A tyrosine stood out in the binding site of the target, a CoA-binding domain-containing protein. It sat on a helix beside a lysine-bearing loop, in a site otherwise rich in valines and prolines.

Target sequence: MDEKLIKKFLDKGNIFAVVGASKDPNKYGYQVYKDLREAGYEVYPVNPNAEEILSDKCYSGLEDLPAKPGVVNVVVPPKVTEEIVKTCRRLGITRVWMQPGSESETAVKFCEDNGIDVVHGVCVMVERRSRM

Starting sequence of the 94-residue minibinder: DEEEWEMNQHLQYNLNWFRYLGFSEEELKKFAELYKKLENNEDFKKLVKEFFKAGDYEKALEKAIDILEKNRPEGVSDEFIEMLKKALEKYKSR

The predicted pose of the binder on its target:
Amino acid sequence: MDEKLIKKFLDKGNIFAVVGASKDPNKYGYQVYKDLREAGYEVYPVNPNAEEILSDKCYSGLEDLPAKPGVVNVVVPPKVTEEIVKTCRRLGITRVWMQPGSESETAVKFCEDNGIDVVHGVCVMVERRSRM
Amino acid sequence: DEEEWEMNQHLQYNLNWFRYLGFSEEELKKFAELYKKLENNEDFKKLVKEFFKAGDYEKALEKAIDILEKNRPEGVSDEFIEMLKKALEKYKSR
Repeated sequence: MDEKLIKKFLDKGNIFAVVGASKDPNKYGYQVYKDLREAGYEVYPVNPNAEEILSDKCYSGLEDLPAKPGVVNVVVPPKVTEEIVKTCRRLGITRVWMQPGSESETAVKFCEDNGIDVVHGVCVMVERRSRM
Repeated sequence: DEEEWEMNQHLQYNLNWFRYLGFSEEELKKFAELYKKLENNEDFKKLVKEFFKAGDYEKALEKAIDILEKNRPEGVSDEFIEMLKKALEKYKSR
């Protein structure tokens, strides 16, 4: 775990996108999105299957966001993460946080090979709250 | 499988908290072992589906422990429940 990298990702000036955000409170993606929103981050929910999450506009893809996020947090199955990081490269997004269970060796290697800083194996909610 | 993916998310979320709370790597491995024995138990899967709804880790642990003590699913050990209680106690004192 790279403490310096995690602190850089958690900087309050970063805009977050949560890919796999959900409106279902039983889902991990709901809690991730809600946690960042309630912590005061500027955060955009991304889920092609929802129009609105917690009364915020939900976007179909990273391409549709009104601003380029400084950090993309992915809470989706690993095969979906593999496609998301390709989109991150195309859009010039340089920081990706893969939630536990969302990472794959392929996706991590892709990030490393393409100059995308990656945090994986730890939960953004846990790391944020442990530093308070 | 969607259920399998959701079960893994729940497991890893708890392991991440456990590590922060000072559980040893041996304890983390033991929790994962006990957890994996439950991954196909329907009552346990229902508990997991409701876990994140609480929105707060303390409340989620309290609810999970209460359910497990009152309606213990087949295969849930005393050790598993005690590890959850240990985590709750450590969380409250952080």

That tyrosine, the target's Tyr28, met Gln9 and Tyr13 from the binder's first helix and Phe52 from its third. All structures and binding effects described here were computed rather than measured. Each new design was made from the best one so far, the working design, and compared with it.

The first design swapped the binder's tyrosine 13 to histidine and tyrosine 91 to arginine. Tyr13 had rested against the target's Tyr28, Cys123, Met125 and Val126, while Tyr91, in the fifth helix, had no lasting contact. When the pair was modeled, the complex was destabilized. His13 retained only Tyr28, and Arg91 stayed out of the interface. The smaller, more polar ring probably covered the hydrophobic patch poorly, outweighing a new hydrogen bond from the binder's Gln9 to the target's Pro100 backbone, although neither swap was tested alone.

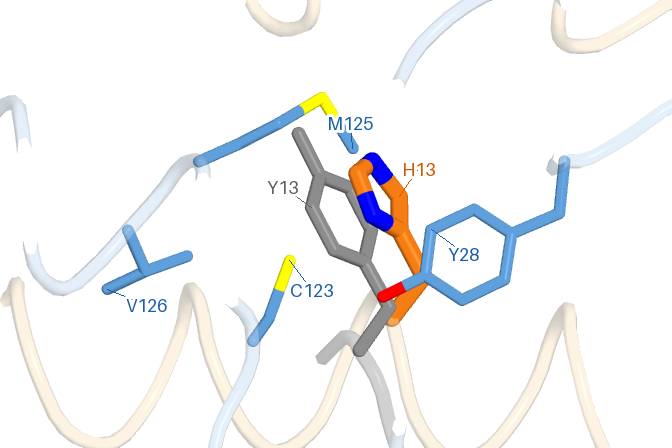
Tyrosine 13 to histidine, with the old side chain gray, the new one orange, and the target's Tyr28, Cys123, Met125 and Val126 blue. These views use one predicted model apiece and draw its polar contacts as dashes; the text follows the consensus of the predictions, so the two can differ.

Again from the starting sequence, glutamine 9 to aspartate changed a binder residue that leaned on the target's Tyr28. Following this swap, the target was predicted to be bound far worse. No reliable pose emerged, so the contacts offered no explanation, but a shorter, charged side chain may have been costly to bury beside an aromatic ring.

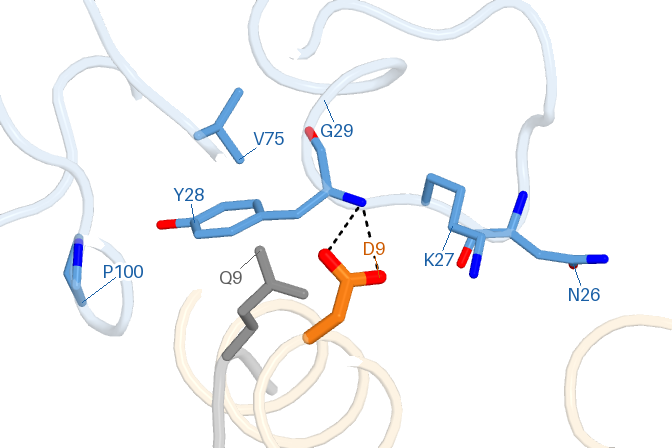
Glutamine 9 to aspartate, near the target's Tyr28, Val75 and Pro100.

Another design combined glutamate 6 to tryptophan with glutamine 9 to methionine. In the binder's first helix, Glu6 had formed a salt bridge with the target's Lys27, a turn away from Gln9's contact with Tyr28. Relative to the working design, the modeled pair seemed to disfavor complex formation strongly. The binder could not be placed with confidence. Replacing polar groups with hydrophobic ones was a plausible cause, but either swap could have been responsible.

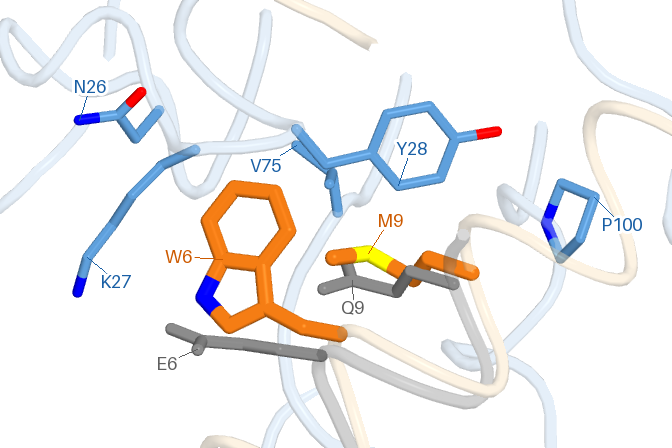
Glutamate 6 to tryptophan and glutamine 9 to methionine, near the target's Lys27, Tyr28 and Pro100.

Next came tryptophan 5 to phenylalanine, early in the same helix. Trp5 had covered the target's Val75, Val76 and Pro77 and hydrogen-bonded to its Gly101 backbone. When this swap was modeled, the complex was greatly stabilized, and this became the working design. Phe5 kept the hydrophobic contacts without the hydrogen bond. Elsewhere in the binder, Glu6 traded its salt bridge for packing against Lys27 and a bond to the Tyr28 backbone, Gln9 bonded to the target's Pro100 backbone, and Phe52 lost its backbone bond to the target's Gln31. The more compact ring may have let the helix settle better.

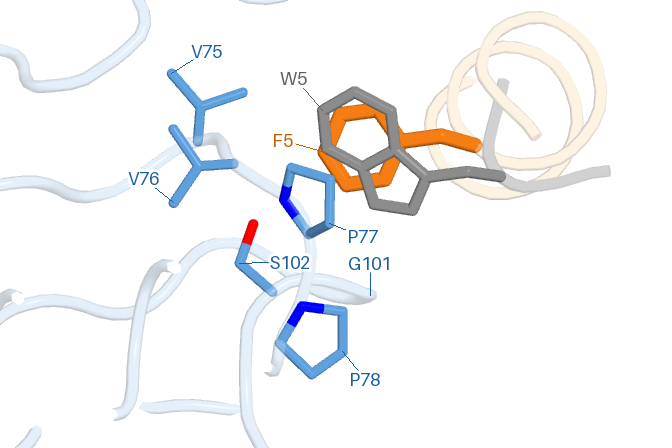
Tryptophan 5 to phenylalanine, beside the target's Val75, Val76, Pro77 and Gly101.

With Phe5 in place, glutamate 6 to serine was paired with tryptophan 17 to phenylalanine. Glu6 had touched the target's Lys27 and Tyr28, and Trp17, farther along the helix, its Val126, Arg129 and Ser130. Following these swaps, the target was expected to be bound far worse. No trustworthy pose was found. Both side chains had shrunk, perhaps loosening the helix at both ends.

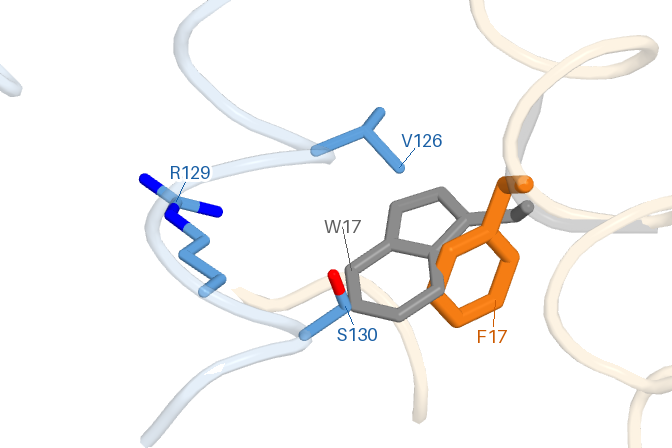
Tryptophan 17 to phenylalanine, overlaid on the earlier design's pose beside the target's Val126, Arg129 and Ser130.

Tryptophan 17 to phenylalanine was then made alone, changing only the ring that lay across those same target residues. In the model, it seemed to disfavor complex formation strongly. Phe17 reached Val126 but neither Arg129 nor Ser130, suggesting that this surface needed the breadth of an indole. The same chemical change had thus produced opposite outcomes at positions 5 and 17.

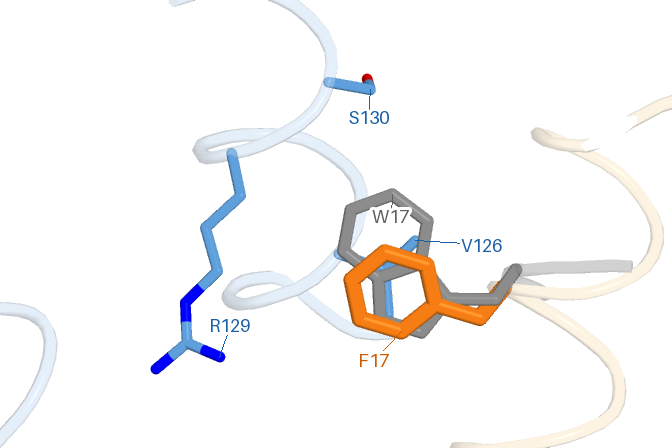
Tryptophan 17 to phenylalanine, with the target's Val126, Arg129 and Ser130.

In the binder's third helix, phenylalanine 52 to proline replaced a ring that touched the target's Tyr28 and Gln31. When it was modeled, the complex was essentially unaffected, and Phe52 stayed. Pro52 nestled against the target's Asn26 and Tyr28, with a backbone hydrogen bond to Gln31, which may have compensated for the missing aromatic surface.

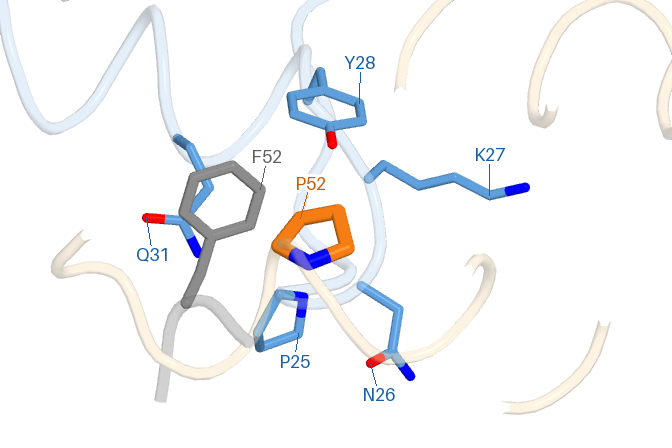
Phenylalanine 52 to proline, near the target's Asn26, Tyr28 and Gln31.

Phenylalanine 5 to isoleucine revisited the binder position covering the target's Val75, Val76 and Pro77. Following this swap, predicted binding was far worse than for the working design. Ile5 touched only Pro77, and the binder's Glu6 reverted to its salt bridge. Hydrophobicity alone was apparently insufficient, since a branched side chain did not span the patch as either flat ring had.

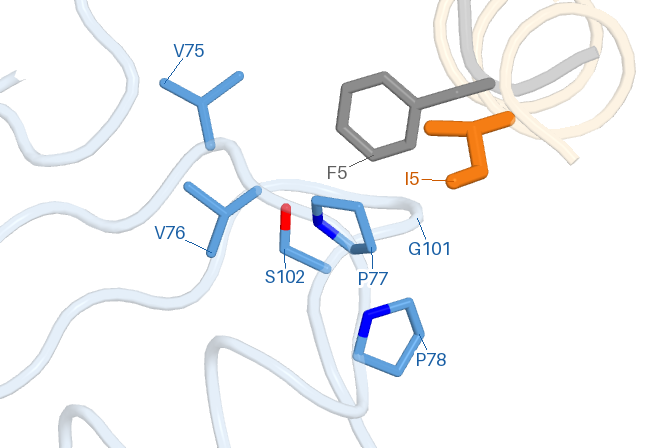
Phenylalanine 5 to isoleucine, beside the target's Val75, Val76 and Pro77.

The next design joined glutamine 9 to leucine with tyrosine 13 to phenylalanine. Gln9 had packed against the target's Tyr28 and made hydrogen bonds with it and the Pro100 backbone, while Tyr13 lay on Tyr28, Cys123, Met125 and Val126. Relative to the working design, the pair was predicted to disfavor complex formation strongly. Both new residues kept the packing, but position 9 lost its hydrogen bonds. That loss was a likely contributor, although the missing tyrosine hydroxyl could also have mattered.

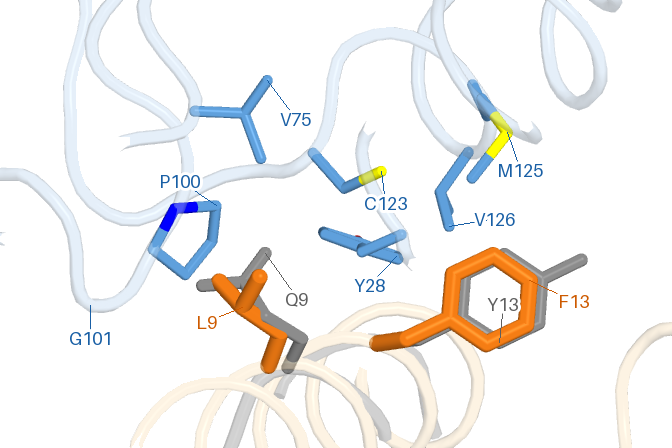
Glutamine 9 to leucine and tyrosine 13 to phenylalanine, with the target's Tyr28, Pro100, Cys123, Met125 and Val126.

Glutamine 12 to phenylalanine came together with tyrosine 20 to valine, both in the first helix. Gln12 had rested on the target's Pro100, and Tyr20 on its Ser130. When these swaps were modeled, the complex was stabilized, and both joined Phe5 in the working design. Each new residue kept the same partner, so the contacts did not explain the gain. Aromatic rings often stack well on proline, and valine may have sufficed beside a small serine, but the credit could not be divided.

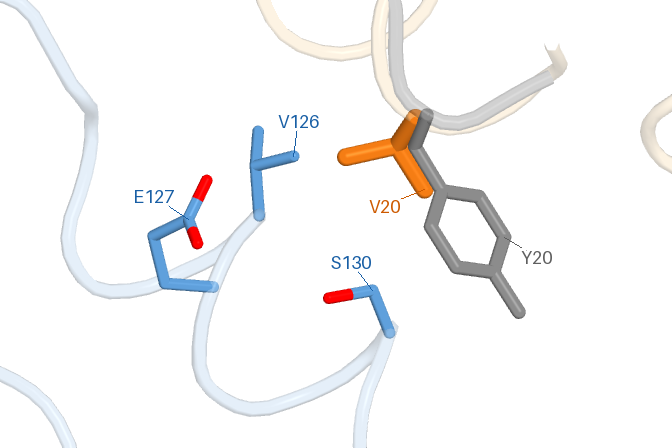
Tyrosine 20 to valine, near the target's Val126, Glu127 and Ser130.

On that background, asparagine 16 to glutamine accompanied phenylalanine 52 to methionine. The binder's Asn16 had touched the target's Val122 and Val126 and hydrogen-bonded to its Glu127 and Cys123 backbone, while Phe52 met Tyr28 and Gln31. Following these swaps, the target was expected to be bound about as well as before, and neither was kept. Gln16 preserved the bonds and added packing on Cys123. Met52 lay along the target's Asn26, Lys27 and Tyr28 with a backbone bond to Gln31, and the binder's Arg94 bonded to the target's Ser130 backbone. Both swaps conserved the general chemistry, which may have mattered more than the added contacts.

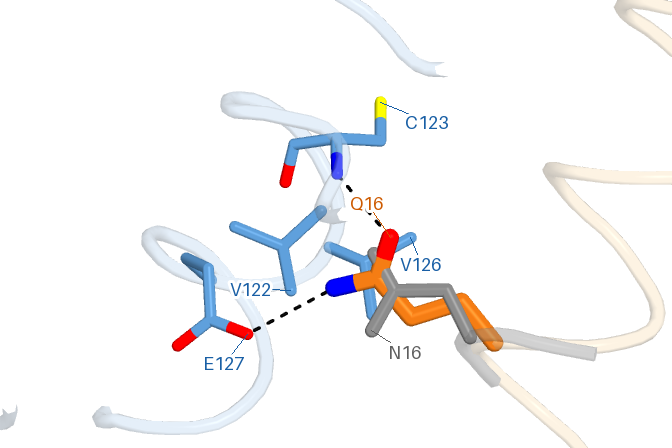
Asparagine 16 to glutamine, among the target's Val122, Cys123, Val126 and Glu127.

Valine 20 to alanine trimmed the binder residue resting on the target's Ser130. Relative to the working design, the modeled swap seemed to disfavor complex formation. Ala20 only grazed Val126 and Ser130, and the binder's Asn16 lost its bond to Glu127 while gaining contact with Cys123. A methyl group was probably too small to support this end of the helix.

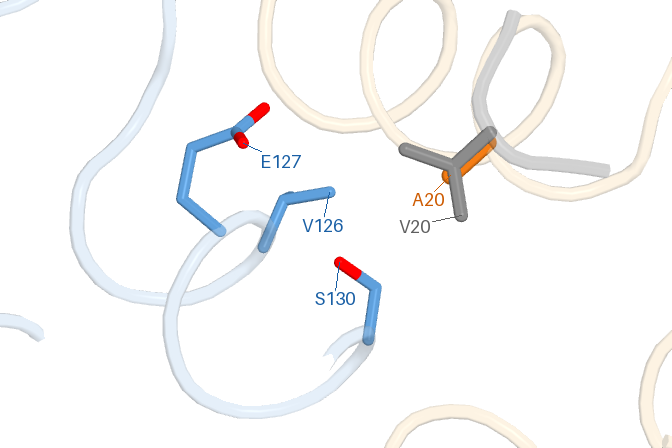
Valine 20 to alanine, near the target's Val126, Glu127 and Ser130.

Glutamine 9 to leucine and tyrosine 13 to phenylalanine then returned, now alongside Phe12 and Val20. Both old residues had touched the target's Tyr28, and Tyr13 also its Cys123, Met125 and Val126. When the pair was modeled, the complex was greatly destabilized. The binder shifted, neither new residue held a lasting contact, and its Asn16 lost the bond to Glu127 while Phe52 left Gln31. One or both of the removed polar groups may have helped to position the helix.

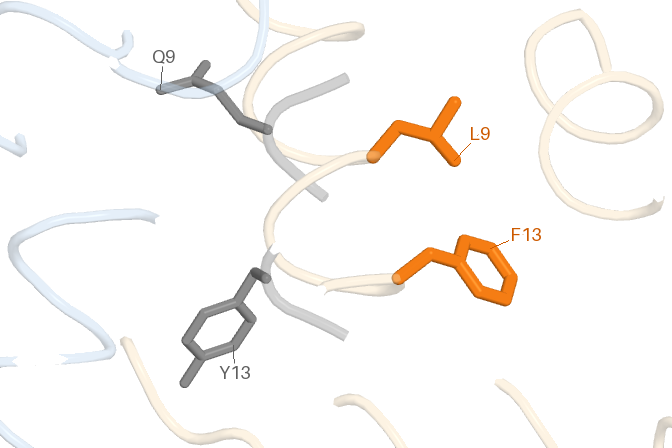
Glutamine 9 to leucine and tyrosine 13 to phenylalanine, with the old binder overlaid on the new pose and no target residue near enough to draw.

Glutamate 6 to aspartate was paired with glutamate 50 to glutamine. By now Glu6 only brushed the target's Lys27, as Glu50 in the third helix did its Asn26. Following these swaps, the target was predicted to be bound worse. Asp6 formed a salt bridge with Lys27, and Gln50 remained peripheral. The binder's Val20 and Lys53 picked up the target's Val126 and Pro25, respectively, while Phe52 traded packing on Gln31 for a backbone bond. These contacts did not account for the decline.

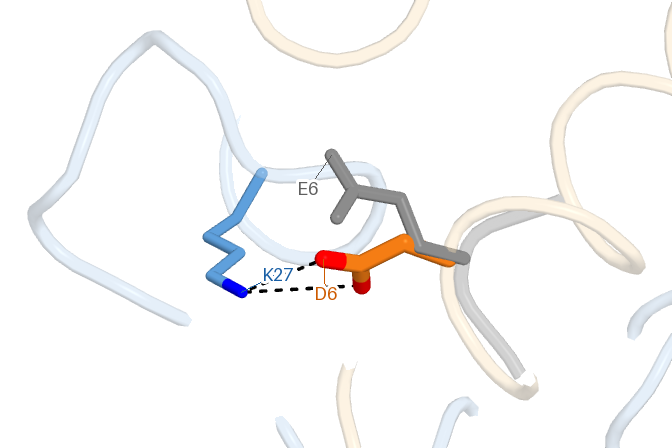
Glutamate 6 to aspartate, beside the target's Lys27.

Histidine 10 to tyrosine enlarged a first-helix residue that had scarcely reached the target's Tyr28. In the model, it seemed to leave complex formation unaffected, so His10 remained. Tyr10 packed against Tyr28 and bonded to the target's Asn26 backbone, and the binder's Lys53 also bonded to Asn26. However, Tyr13 lost touch with the target's Cys123, so gains and losses may have canceled.

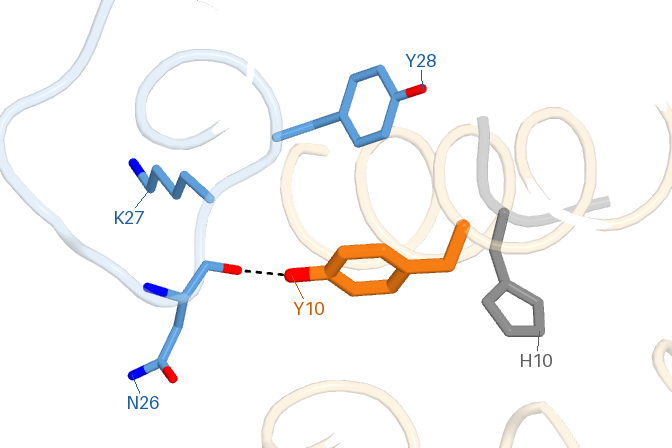
Histidine 10 to tyrosine, near the target's Asn26, Lys27 and Tyr28.

Glutamine 9 to leucine was also combined with phenylalanine 52 to proline. Both binder residues had leaned on the target's Tyr28, and Phe52 on its Gln31 as well. When this design was modeled, the complex was destabilized. Leu9 touched the target's Tyr28 and Gly101, but Pro52 had no stable partner. The binder's Lys53 moved against Tyr28 and Gln31, and its Arg94 bonded to the Ser130 backbone. Because proline alone had been tolerated, suspicion fell on leucine, although the background had since changed.

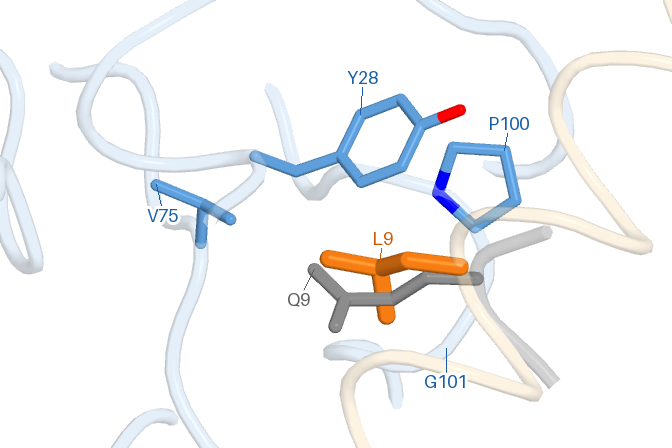
Glutamine 9 to leucine, with the target's Tyr28, Val75, Pro100 and Gly101.

The best design overall carried tryptophan 5 to phenylalanine, glutamine 12 to phenylalanine and tyrosine 20 to valine. It was predicted to bind far better than the starting design, with a confidently modeled interface.

Its sequence: DEEEFEMNQHLFYNLNWFRVLGFSEEELKKFAELYKKLENNEDFKKLVKEFFKAGDYEKALEKAIDILEKNRPEGVSDEFIEMLKKALEKYKSR

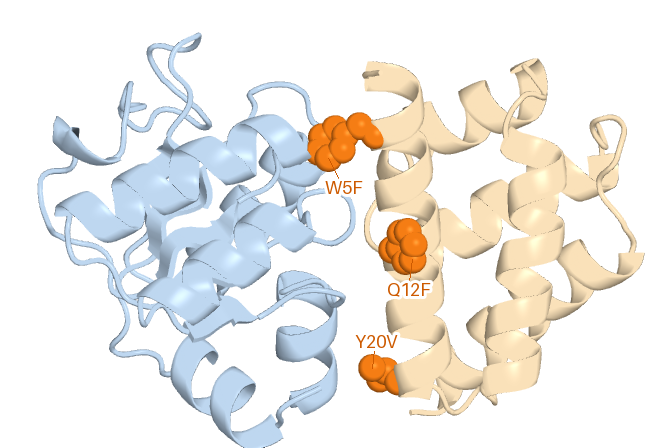
The whole final complex, with the target pale blue, the binder pale orange, and side chains that differ from the start as orange spheres.

The predictions favored a binder whose first helix carried most of the interface, with rings matched to each target patch: phenylalanine at position 5 over Val75, Val76 and Pro77, tyrosine at 13 between Tyr28 and Val126, and tryptophan at 17 across Val126 and Arg129. Phenylalanine at 12, on the target's Pro100, and valine at 20, on its Ser130, were favored as a pair. Among these sat polar amides, with glutamine preferred at 9 and either asparagine or glutamine at 16 bonding to the target's Cys123 and Glu127. Binder positions 10 and 52 tolerated some variation. The predictions argued against isoleucine at 5, aspartate at 9, a smaller ring at 17 and alanine at 20, and, on the evidence of paired swaps only, against making position 9 hydrophobic or replacing Glu6 or Tyr13.